Researcher: The target is epoxyqueuosine reductase QueH from Desulfarculus: MRLLLHICCAPCAIMPVADLRARGVEPMGLAFNPNVQPYVESARRQATLEQWAAAQELRLIVQDEYDPESWLRAVAWREHERCRLCYHQRLTRAAQVAKKGGFEAFGTTLLYSVRQKHELIAQVGRQVAAERGVEFFYCDWRPLWREGVAQSLAQKLYRQPYCGCIYSERDRFLGPPKAGRPGGKRIS

The starting binder is an antibody Fv: VH: EVQLVESGGGLVQPGGSLRLSCAASGFTFSDNSMHWVRQAPGKGLEWVSAISGTSVTTYYADSVKGRFTISRDNSKNTLYLQMNSLRAEDTAVYYCARATAIDNSKVFVLDVWGQGTLVTVSS VL: DIQMTQSPSSLSASVGDRVTITCQASQDIRNFLNWYQQKPGKAPKLLIYDATSLHTGVPSRFSGSGSGTDFTFTISSLQPEDIATYYCQQDYTRPRTFGQGTKVEIK

Predicted complex (target, then binder):
Amino acid sequence: MRLLLHICCAPCAIMPVADLRARGVEPMGLAFNPNVQPYVESARRQATLEQWAAAQELRLIVQDEYDPESWLRAVAWREHERCRLCYHQRLTRAAQVAKKGGFEAFGTTLLYSVRQKHELIAQVGRQVAAERGVEFFYCDWRPLWREGVAQSLAQKLYRQPYCGCIYSERDRFLGPPKAGRPGGKRIS
Amino acid sequence: EVQLVESGGGLVQPGGSLRLSCAASGFTFSDNSMHWVRQAPGKGLEWVSAISGTSVTTYYADSVKGRFTISRDNSKNTLYLQMNSLRAEDTAVYYCARATAIDNSKVFVLDVWGQGTLVTVSS
Amino acid sequence: DIQMTQSPSSLSASVGDRVTITCQASQDIRNFLNWYQQKPGKAPKLLIYDATSLHTGVPSRFSGSGSGTDFTFTISSLQPEDIATYYCQQDYTRPRTFGQGTKVEIK
């Protein structure tokens, strides 16, 4: 199988890539994570991924985009549904790259995370597959979470402190907002 | 300047053991996977083994699996090949080689090779 | 494992001749094929990657073509310093595998 694998970060790729290789599938990685703020965090995650991929001889397509205005405008007044838009953006790009490059399917390391909305990712993946005419490769890698964490620590990889977007950063450090009042605890 | 220097080759009897070393310099060793490739006298190249830059993943040719062990010590910039249960057909020059990403990480090539070290397995 | 078969196993040609070496993979490897040169007593040297791309510093008389299972390596005008054995090597799956080599000599 010729698989295009969207990769959210280096730690998230360890176990999915190892599992795919154990099954005899050599993935082509796609580094496309446009909604990671601020830029310094985005750049650090990208550099870590490129270094890690080289050490694993993992081929990687890099589509490095950073456009906070487009993201902020797209989720304005619907921030509680932002993750659907983020998954759709990433998975649509993966499907487009897979079709243009003649891959049989596309997948994502987002399916490895116990902290992501797994069922929503699967739903969006199936929707994008139907829209773009490319097979979505579903695999639930969450059972490998603990081993993946241990491996990332053993390799001394940078481990991101929040999902990626500025709202996830706020939620991580201040807690999510409640209706009619400011979110979270102050950090300083 | 990037350099790889093998050592540890020599004459050994069948069934014996030998450990090869490859000293690396001029680059960040842990950033690259490393390979052993051998060449029997008058014959072609045969890939033997590989190890990822982080040592997590190792690979072996079927001809050596179970007998050879690849390892690396990134603090010493050194690659190793422990060869056990040696056979006459293991007689070869053993090269270490660095795999390097080119074309924006789309291609990995063996771009730097050592001079080789001769292993002779003979009774 | 993917087998790589080169043809011919050896050849002799005159300086200035066009030399052609073929490489056949046992399965479709797309364009994931490299060509190496090994001069007598020396370690191999990368010439061509991705079937057609010249590595930095490689003279333009060397070229590669093909995809899928059938690949061709060409020296457009053979020079005395091109006396060597040439190897194809696939990079599509692990383990990487080499062709058996083609020895090129001057008549």
């Amino acid at each position: 199988m010729r698989l295009l694998l969207h990769i959210c970060c280096a730690p998230c790729a360890i176990m999915p890539v190892a599992d795919l290789r154990a099954r005899g599938v050599e993935p082509m990685g796609l580094a496309f994570n446009p909604n990671v703020q601020p830029y310094v965090e985005s750049a650090r995650r990208q550099a870590t991924l490129e270094q890690w991929a080289a050490a694993q001889e993992l081929r990687l397509i890099v589509q490095d985009e950073y456009d906070p205005e487009s993201w902020l405008r797209a989720v304005a007044w619907r921030e509680h549904e932002r993750c659907r838009l983020c998954y759709h953006q990433r998975l649509t790009r993966a499907a487009q790259v897979a079709k243009k490059g003649g891959f049989e399917a596309f997948g994502t390391t987002l399916l490895y995370s116990v902290r992501q909305k797994h069922e929503l990712i699967a739903q969006v993946g199936r929707q994008v597959a139907a829209e773009r005419g490319v097979e979505f490769f579903y695999c639930d890698w969450r059972p490998l979470w603990r081993e993946g964490v241990a491996q990332s620590l053993a390799q001394k990889l940078y481990r991101q402190p929040y999902c990626g977007c500025i709202y996830s950063e706020r939620d991580r450090f201040l807690g999510p907002p409640k209706a009619g009042r400011p979110g979270g605890k102050r950090i300083s | 300047e990037v350099q790889l220097v093998e050592s540890g080759g020599g004459l050994v009897q069948p069934g014996g053991s030998l450990r090869l070393s490859c000293a690396a310099s001029g680059f960040t060793f842990s950033d690259n996977s490393m390979h052993w490739v051998r060449q029997a006298p008058g014959k072609g190249l045969e890939w033997v083994s590989a190890i990822s830059g982080t040592s997590v993943t190792t690979y072996y040719a079927d001809s050596v699996k179970g007998r050879f062990t690849i390892s690396r010590d990134n603090s010493k910039n050194t690659l190793y090949l422990q060869m056990n249960s040696l056979r006459a057909e293991d007689t070869a020059v053993y090269y270490c080689a660095r795999a390097t990403a080119i074309d924006n990480s789309k291609v990995f090539v063996l771009d730097v090779w050592g001079q080789g070290t001769l292993v002779t397995v003979s009774s | 494992d993917i087998q790589m078969t080169q043809s011919p196993s050896s050849l002799s040609a005159s300086v200035g001749d066009r030399v052609t070496i073929t490489c056949q993979a046992s399965q479709d490897i797309r364009n994931f094929l490299n060509w190496y040169q090994q001069k007598p007593g020396k370690a191999p040297k990368l010439l061509i990657y991705d079937a057609t791309s010249l590595h930095t510093g490689v003279p333009s008389r060397f070229s590669g073509s093909g995809s899928g299972t059938d690949f061709t390596f060409t020296i457009s005008s053979l020079q005395p310093e091109d006396i060597a054995t040439y190897y194809c090597q696939q990079d599509y799956t692990r383990p990487r595998t080499f062709g058996q080599g083609t020895k090129v000599e001057i008549k």

Where does it sit?

Modeller: Mainly on target residues A54 to L60, where a helix runs through a loop into a strand. HC and LC mark the binder's heavy and light chains, each numbered sequentially. All structures and binding outcomes here are computed, not measured. Each variant is compared with the parent sequence, the best design so far.

Researcher: Take HC S33→Y with HC S105→I. S33 hydrogen-bonds to target E57 and packs against it, while S105 pairs backbones with target L60. Which way does predicted affinity shift?

Modeller: Sharply downward. No reliable pose emerges. Both replacements add bulk at close contacts, so either may cause crowding.

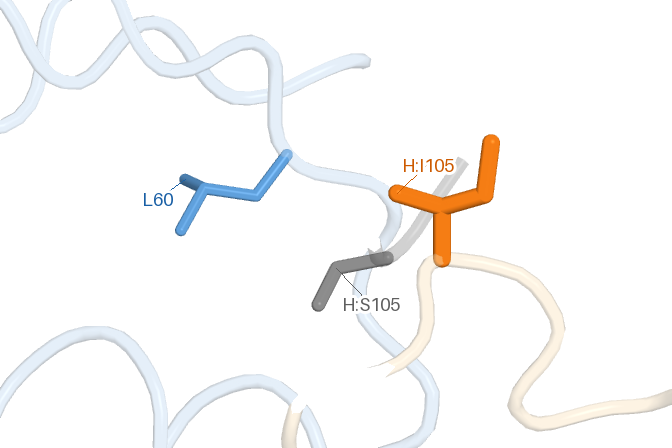
HC S105→I overlaid on the parent pose near target L60, with the old side chain gray, the new one orange and the target blue. Dashes in these pictures mark polar contacts in a single prediction; the description keeps to bonds found in a majority of the models.

Researcher: Next, HC S52→K with LC R94→Y. S52 grazes target A55 and Q56; R94 forms a salt bridge with target E26, near R21. Does this variant gain or lose affinity?

Modeller: It is predicted to lose heavily, with no dependable placement. Tyrosine cannot keep the salt bridge, and lysine may be too long for its spot.

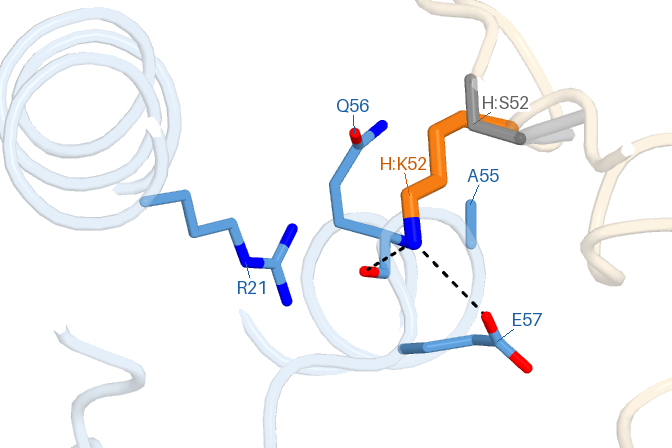
HC S52→K with target R21, A55, Q56 and E57.

Researcher: Is HC S52→E with LC R94→Y, replacing those same residues, a better binder than the parent sequence?

Modeller: No, it is modelled as far poorer, again without a settled pose. Opposite charges at HC 52 fare alike, which suggests the shared loss of R94, or a shortage of room for either long side chain.

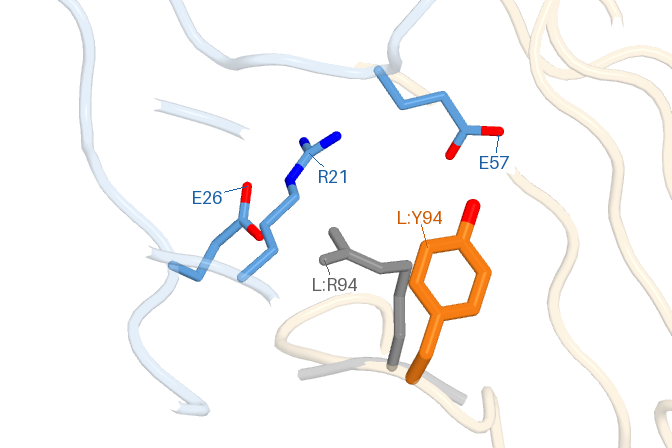
LC R94→Y overlaid on the parent pose near target R21, E26 and E57.

Researcher: HC N104 brushes target L60, beside the backbone bond from HC S105. Where do N104→S and S105→G together move affinity?

Modeller: Upward; predicted affinity rises, and this becomes the parent sequence. Both contacts persist, and LC R94 gains a hydrogen bond to the backbone of target Q56. Backbone pairing needs no side chain, so smaller residues may let the loop settle more easily against the strand.

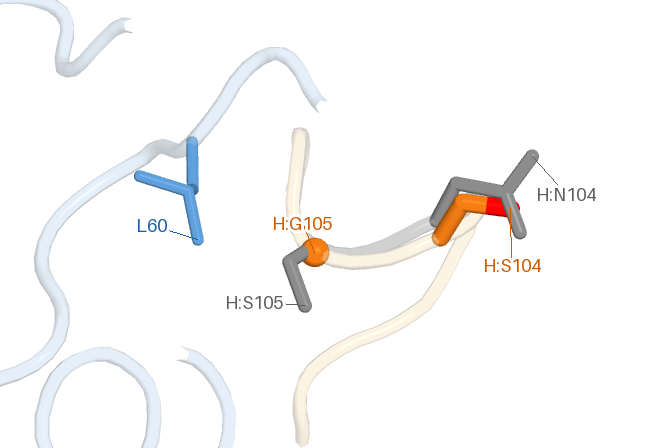
HC N104→S and S105→G with target L60.

Researcher: HC F108 packs against target A54, E57, L58 and R59, and LC R96 forms a salt bridge with E57. Is HC F108→G with LC R96→Y a gain or a loss?

Modeller: A large predicted loss, leaving no credible complex. Removing the ring probably hollows out the interface, though the salt bridge goes at the same time.

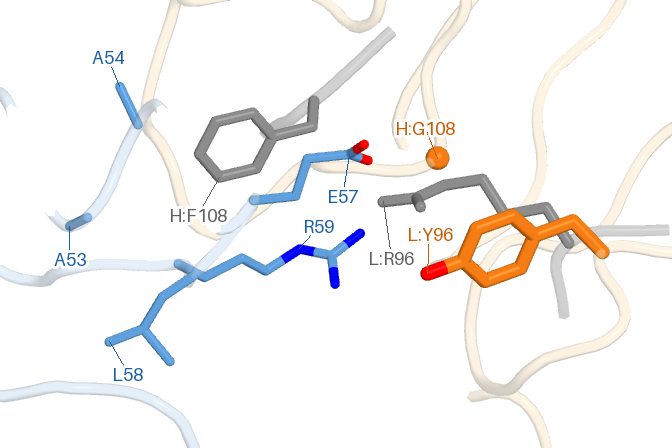
HC F108→G and LC R96→Y overlaid on the parent pose near target A54, E57, L58 and R59.

Researcher: LC F32 rests against target R59. Does LC F32→Y make a better binder?

Modeller: No, the two are predicted to be on par, so the parent sequence stays. Tyrosine only skims target R2, M28 and R59, and LC R94 loses its bond to Q56. The added hydroxyl seems tolerated but brings no clear benefit.

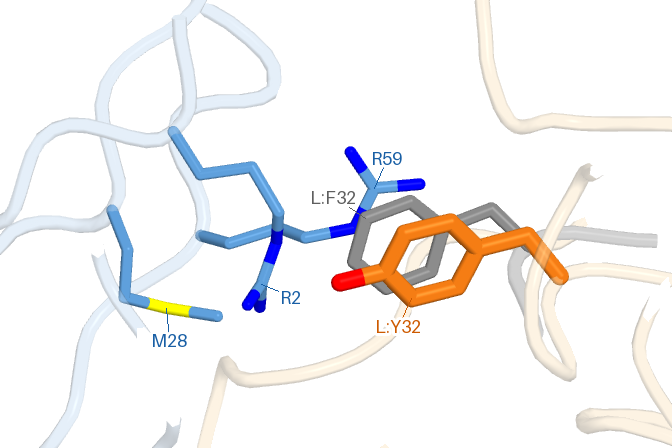
LC F32→Y with target R2, M28 and R59.

Researcher: Consider HC S52→E, G53→Y and F108→Y. S52 now packs on target Q56, G53 pairs backbones with target A55, and F108 covers A54 and E57 to R59. Which way does affinity go?

Modeller: Steeply down in the prediction, with no trustworthy pose. A ring replacing glycine could obstruct the backbone pairing, but the other replacements may also disturb close packing.

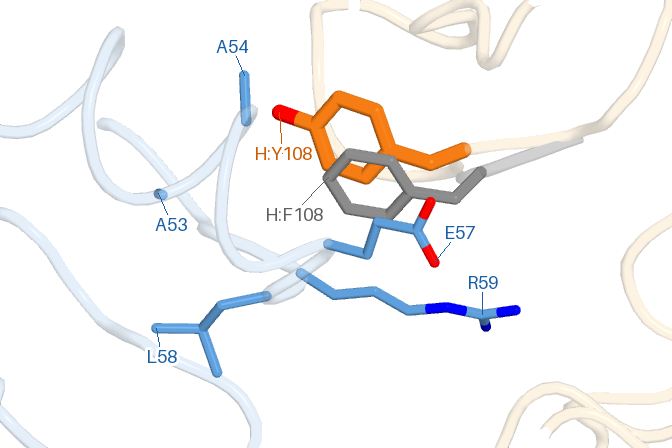
HC F108→Y with target A54, E57, L58 and R59.

Researcher: Does HC G105→S with HC F108→G gain or lose? These alter the L60 backbone partner and that same packing ring.

Modeller: It loses a great deal of predicted affinity and finds no convincing placement. Serine at 105 was compatible with the starting pose, so the missing phenylalanine is the likelier cause.

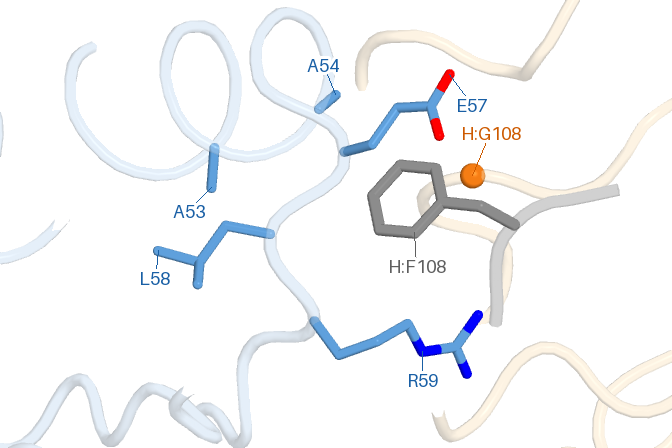
HC F108→G with target A54, E57, L58 and R59.

Researcher: HC I102 has no consistent contact with the target. Is the I102→Y version a better binder?

Modeller: No, it is predicted to be much poorer, and its pose is uncertain. The contacts don't explain this; perhaps isoleucine helps shape the HC CDR3 loop.

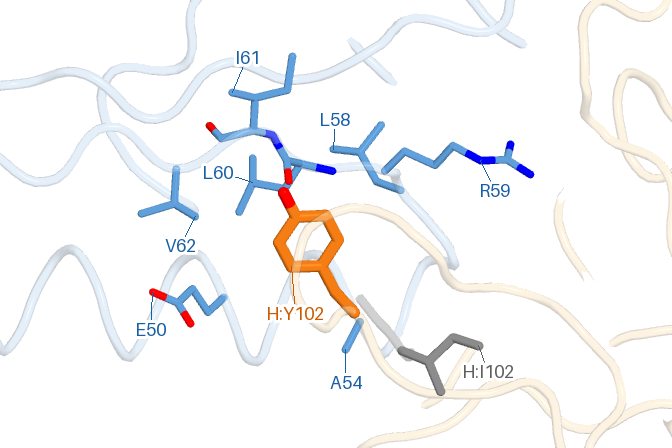
HC I102→Y overlaid on the parent pose near target E50, A54 and L58 to V62.

Researcher: HC S30 lightly touches target A55, the backbone partner of HC G53. How do S30→T and G53→K shift affinity?

Modeller: Far downward, by prediction, with no reliable pose. Both variants that give position 53 a side chain fare badly, suggesting it needs glycine's compactness, although neither tests that alone.

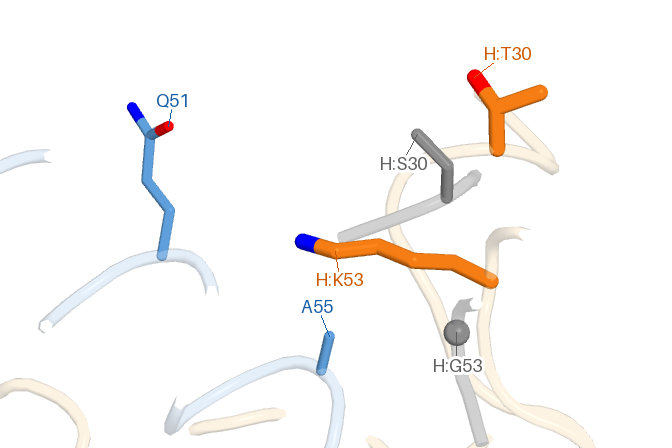
HC S30→T and G53→K with target Q51 and A55.

Researcher: Now HC S33→T, HC K106→D and LC F32→V. S33 bonds to target E57, K106 makes a backbone hydrogen bond with target R59, and F32 packs on R59. Gain or loss?

Modeller: A heavy predicted loss, without a well-defined complex. Valine offers arginine less surface than a ring does, threonine may crowd E57, and aspartate reverses a charge in the loop. Their effects can't be separated.

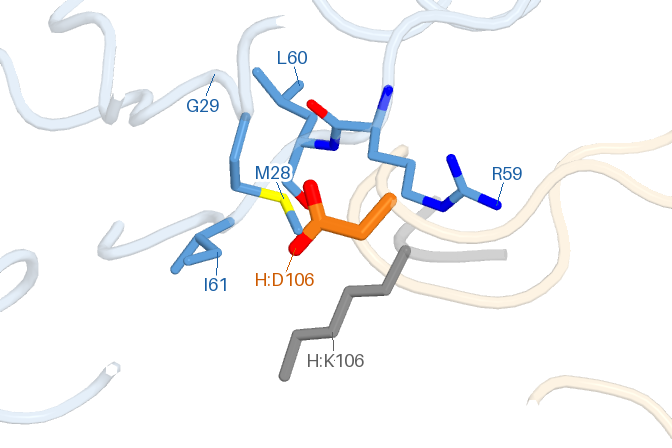
HC K106→D overlaid on the parent pose near target M28, R59 and L60.

Researcher: Does HC S33→V with HC F108→W bind better? The serine bonds to target E57, and the phenylalanine packs across that residue and its neighbours.

Modeller: No, the modelled binding is far poorer, with no dependable pose. Valine lacks the hydroxyl that serves E57, and tryptophan may overfill the space beside it.

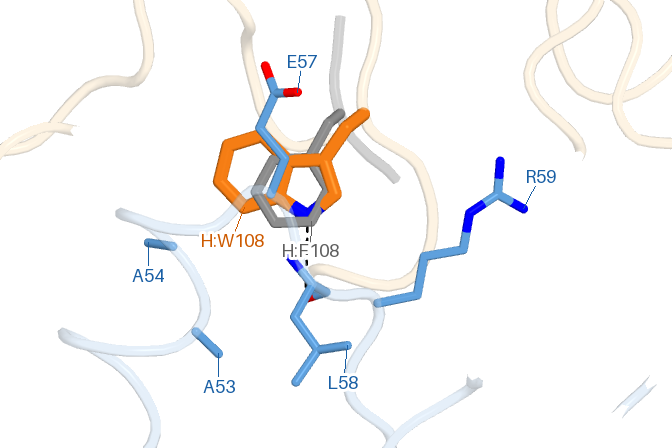
HC F108→W with target A54, E57, L58 and R59.

Researcher: HC V56 packs against target Q155. In which direction does V56→I move affinity?

Modeller: Upward in the prediction, giving a new parent sequence. Isoleucine packs on target Q151 instead, and LC Y92 now packs on target R2, while LC R94 loses its bond to Q56. The extra carbon plausibly improves the reach to that helix.

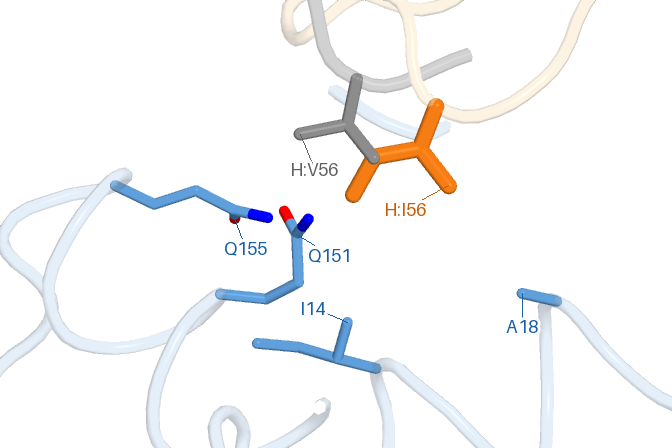
HC V56→I with target I14, A18, Q151 and Q155.

Researcher: Take HC H35→K, HC Y59→R and LC R30→M. H35 hydrogen-bonds to target E57, Y59 to target R21, and R30 lies against the like-charged target R2. Does it gain or lose?

Modeller: It is expected to lose badly, and no credible pose remains. Methionine should relieve one repulsion, but arginine facing R21 could create another, and lysine may not reproduce histidine's bonding geometry.

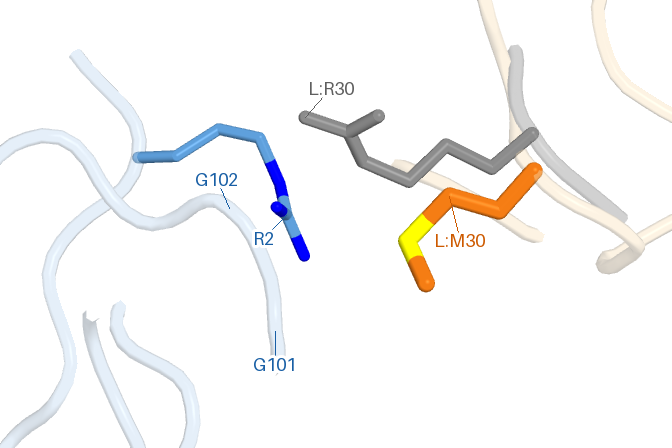
LC R30→M overlaid on the parent pose near target R2, G101 and G102.

Researcher: HC D31 hydrogen-bonds to target Q51 and pairs backbones with A55; LC R96 has its salt bridge with target E57. Is HC D31→S with LC R96→Y a better binder?

Modeller: Yes, it is predicted to be better, and both replacements carry forward. S31 keeps the backbone bond but lets go of Q51, and Y96 hydrogen-bonds to E57. HC K106 gains backbone pairing with target L60, LC R30 bonds to the backbone of target G101, and LC D91 no longer sits close to the like-charged E57.

A neutral donor apparently suffices at LC 96, though either replacement could supply the gain. This also points to F108→G as the trouble in the earlier variant containing R96→Y.

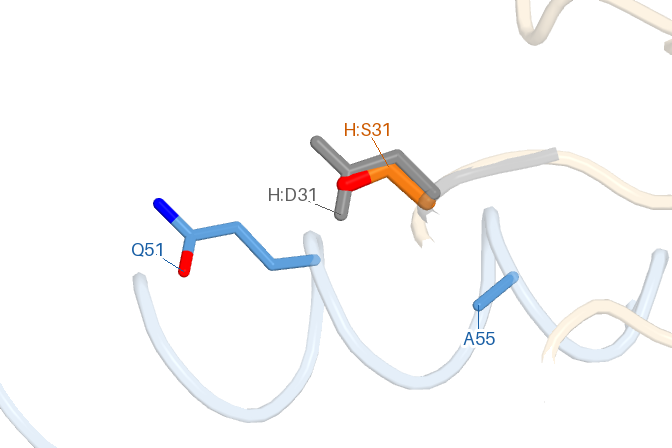
HC D31→S with target Q51 and A55.

Researcher: Consider HC T57→S, HC A99→L and LC D91→M. T57 grazes target R21, A99 packs on target E57, and D91 has a salt bridge and a backbone hydrogen bond with target R59. Which way does affinity shift?

Modeller: Upward; the predictions favor it, and it becomes the parent sequence. S57 hydrogen-bonds to R21, L99 still packs on E57, and M91 keeps the backbone bond without the salt bridge. HC S52 and S104 pack on target Q56 and V62 respectively, and HC K106 regains its backbone bond with R59. HC F108 loses its packing on A54, as does LC R30 on R2. Fuller nonpolar packing and the new bond to R21 may outweigh the lost charge pair, but no single replacement can be credited.

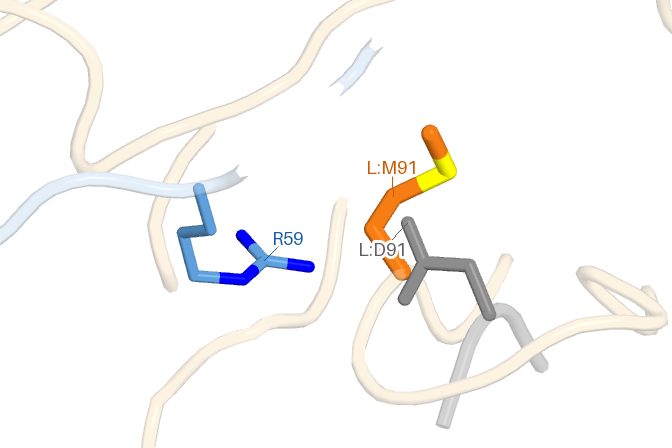
LC D91→M with target R59.

Researcher: Which design comes out best overall?

Modeller: That last variant, which has a confidently modelled interface and is predicted to bind far better than the start. It carries HC D31→S, V56→I, T57→S, A99→L, N104→S and S105→G, plus LC D91→M and R96→Y.

Its sequence is: VH: EVQLVESGGGLVQPGGSLRLSCAASGFTFSSNSMHWVRQAPGKGLEWVSAISGTSISTYYADSVKGRFTISRDNSKNTLYLQMNSLRAEDTAVYYCARLTAIDSGKVFVLDVWGQGTLVTVSS VL: DIQMTQSPSSLSASVGDRVTITCQASQDIRNFLNWYQQKPGKAPKLLIYDATSLHTGVPSRFSGSGSGTDFTFTISSLQPEDIATYYCQQMYTRPYTFGQGTKVEIK

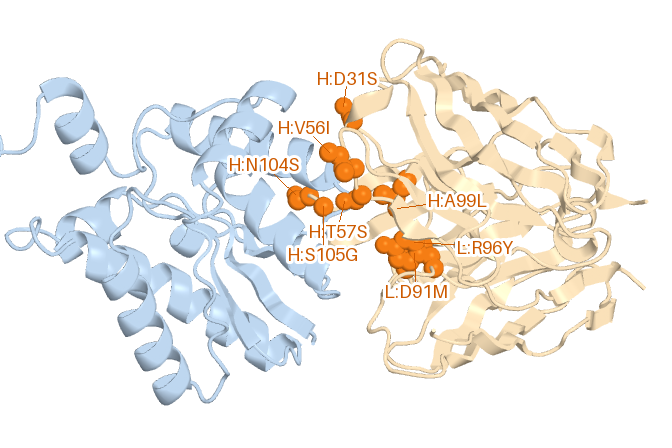
The final complex, with the target pale blue, the binder pale orange and side chains that differ from the start as orange spheres.

Researcher: What does this target want from a binder?

Modeller: The predictions favor surrounding target E57 with hydrogen-bond donors, here HC S33, HC H35 and LC Y96. LC R94 adds salt bridges to both E57 and E26. Phenylalanine at HC 108 covers target E57 to R59, with leucine at HC 99 alongside and an aromatic ring at LC 32 against R59.

They also favor backbone pairing, with target A55 through HC G53 and with L60 through HC G105 and K106, which probably explains why small residues suit 53 and 105. At the edges, the hydroxyl-bearing HC S57 and Y59 meet target R21, and isoleucine is preferred to valine at HC 56.

The predictions argue against tyrosine at HC 102. Less certainly, since these replacements came in combinations, avoid enlarging HC 33, 52 or 53, or replacing HC F108 or LC R94. Not every salt bridge needs keeping: the best design has neutral residues at LC 91 and 96 that still hydrogen-bond to the same target partners.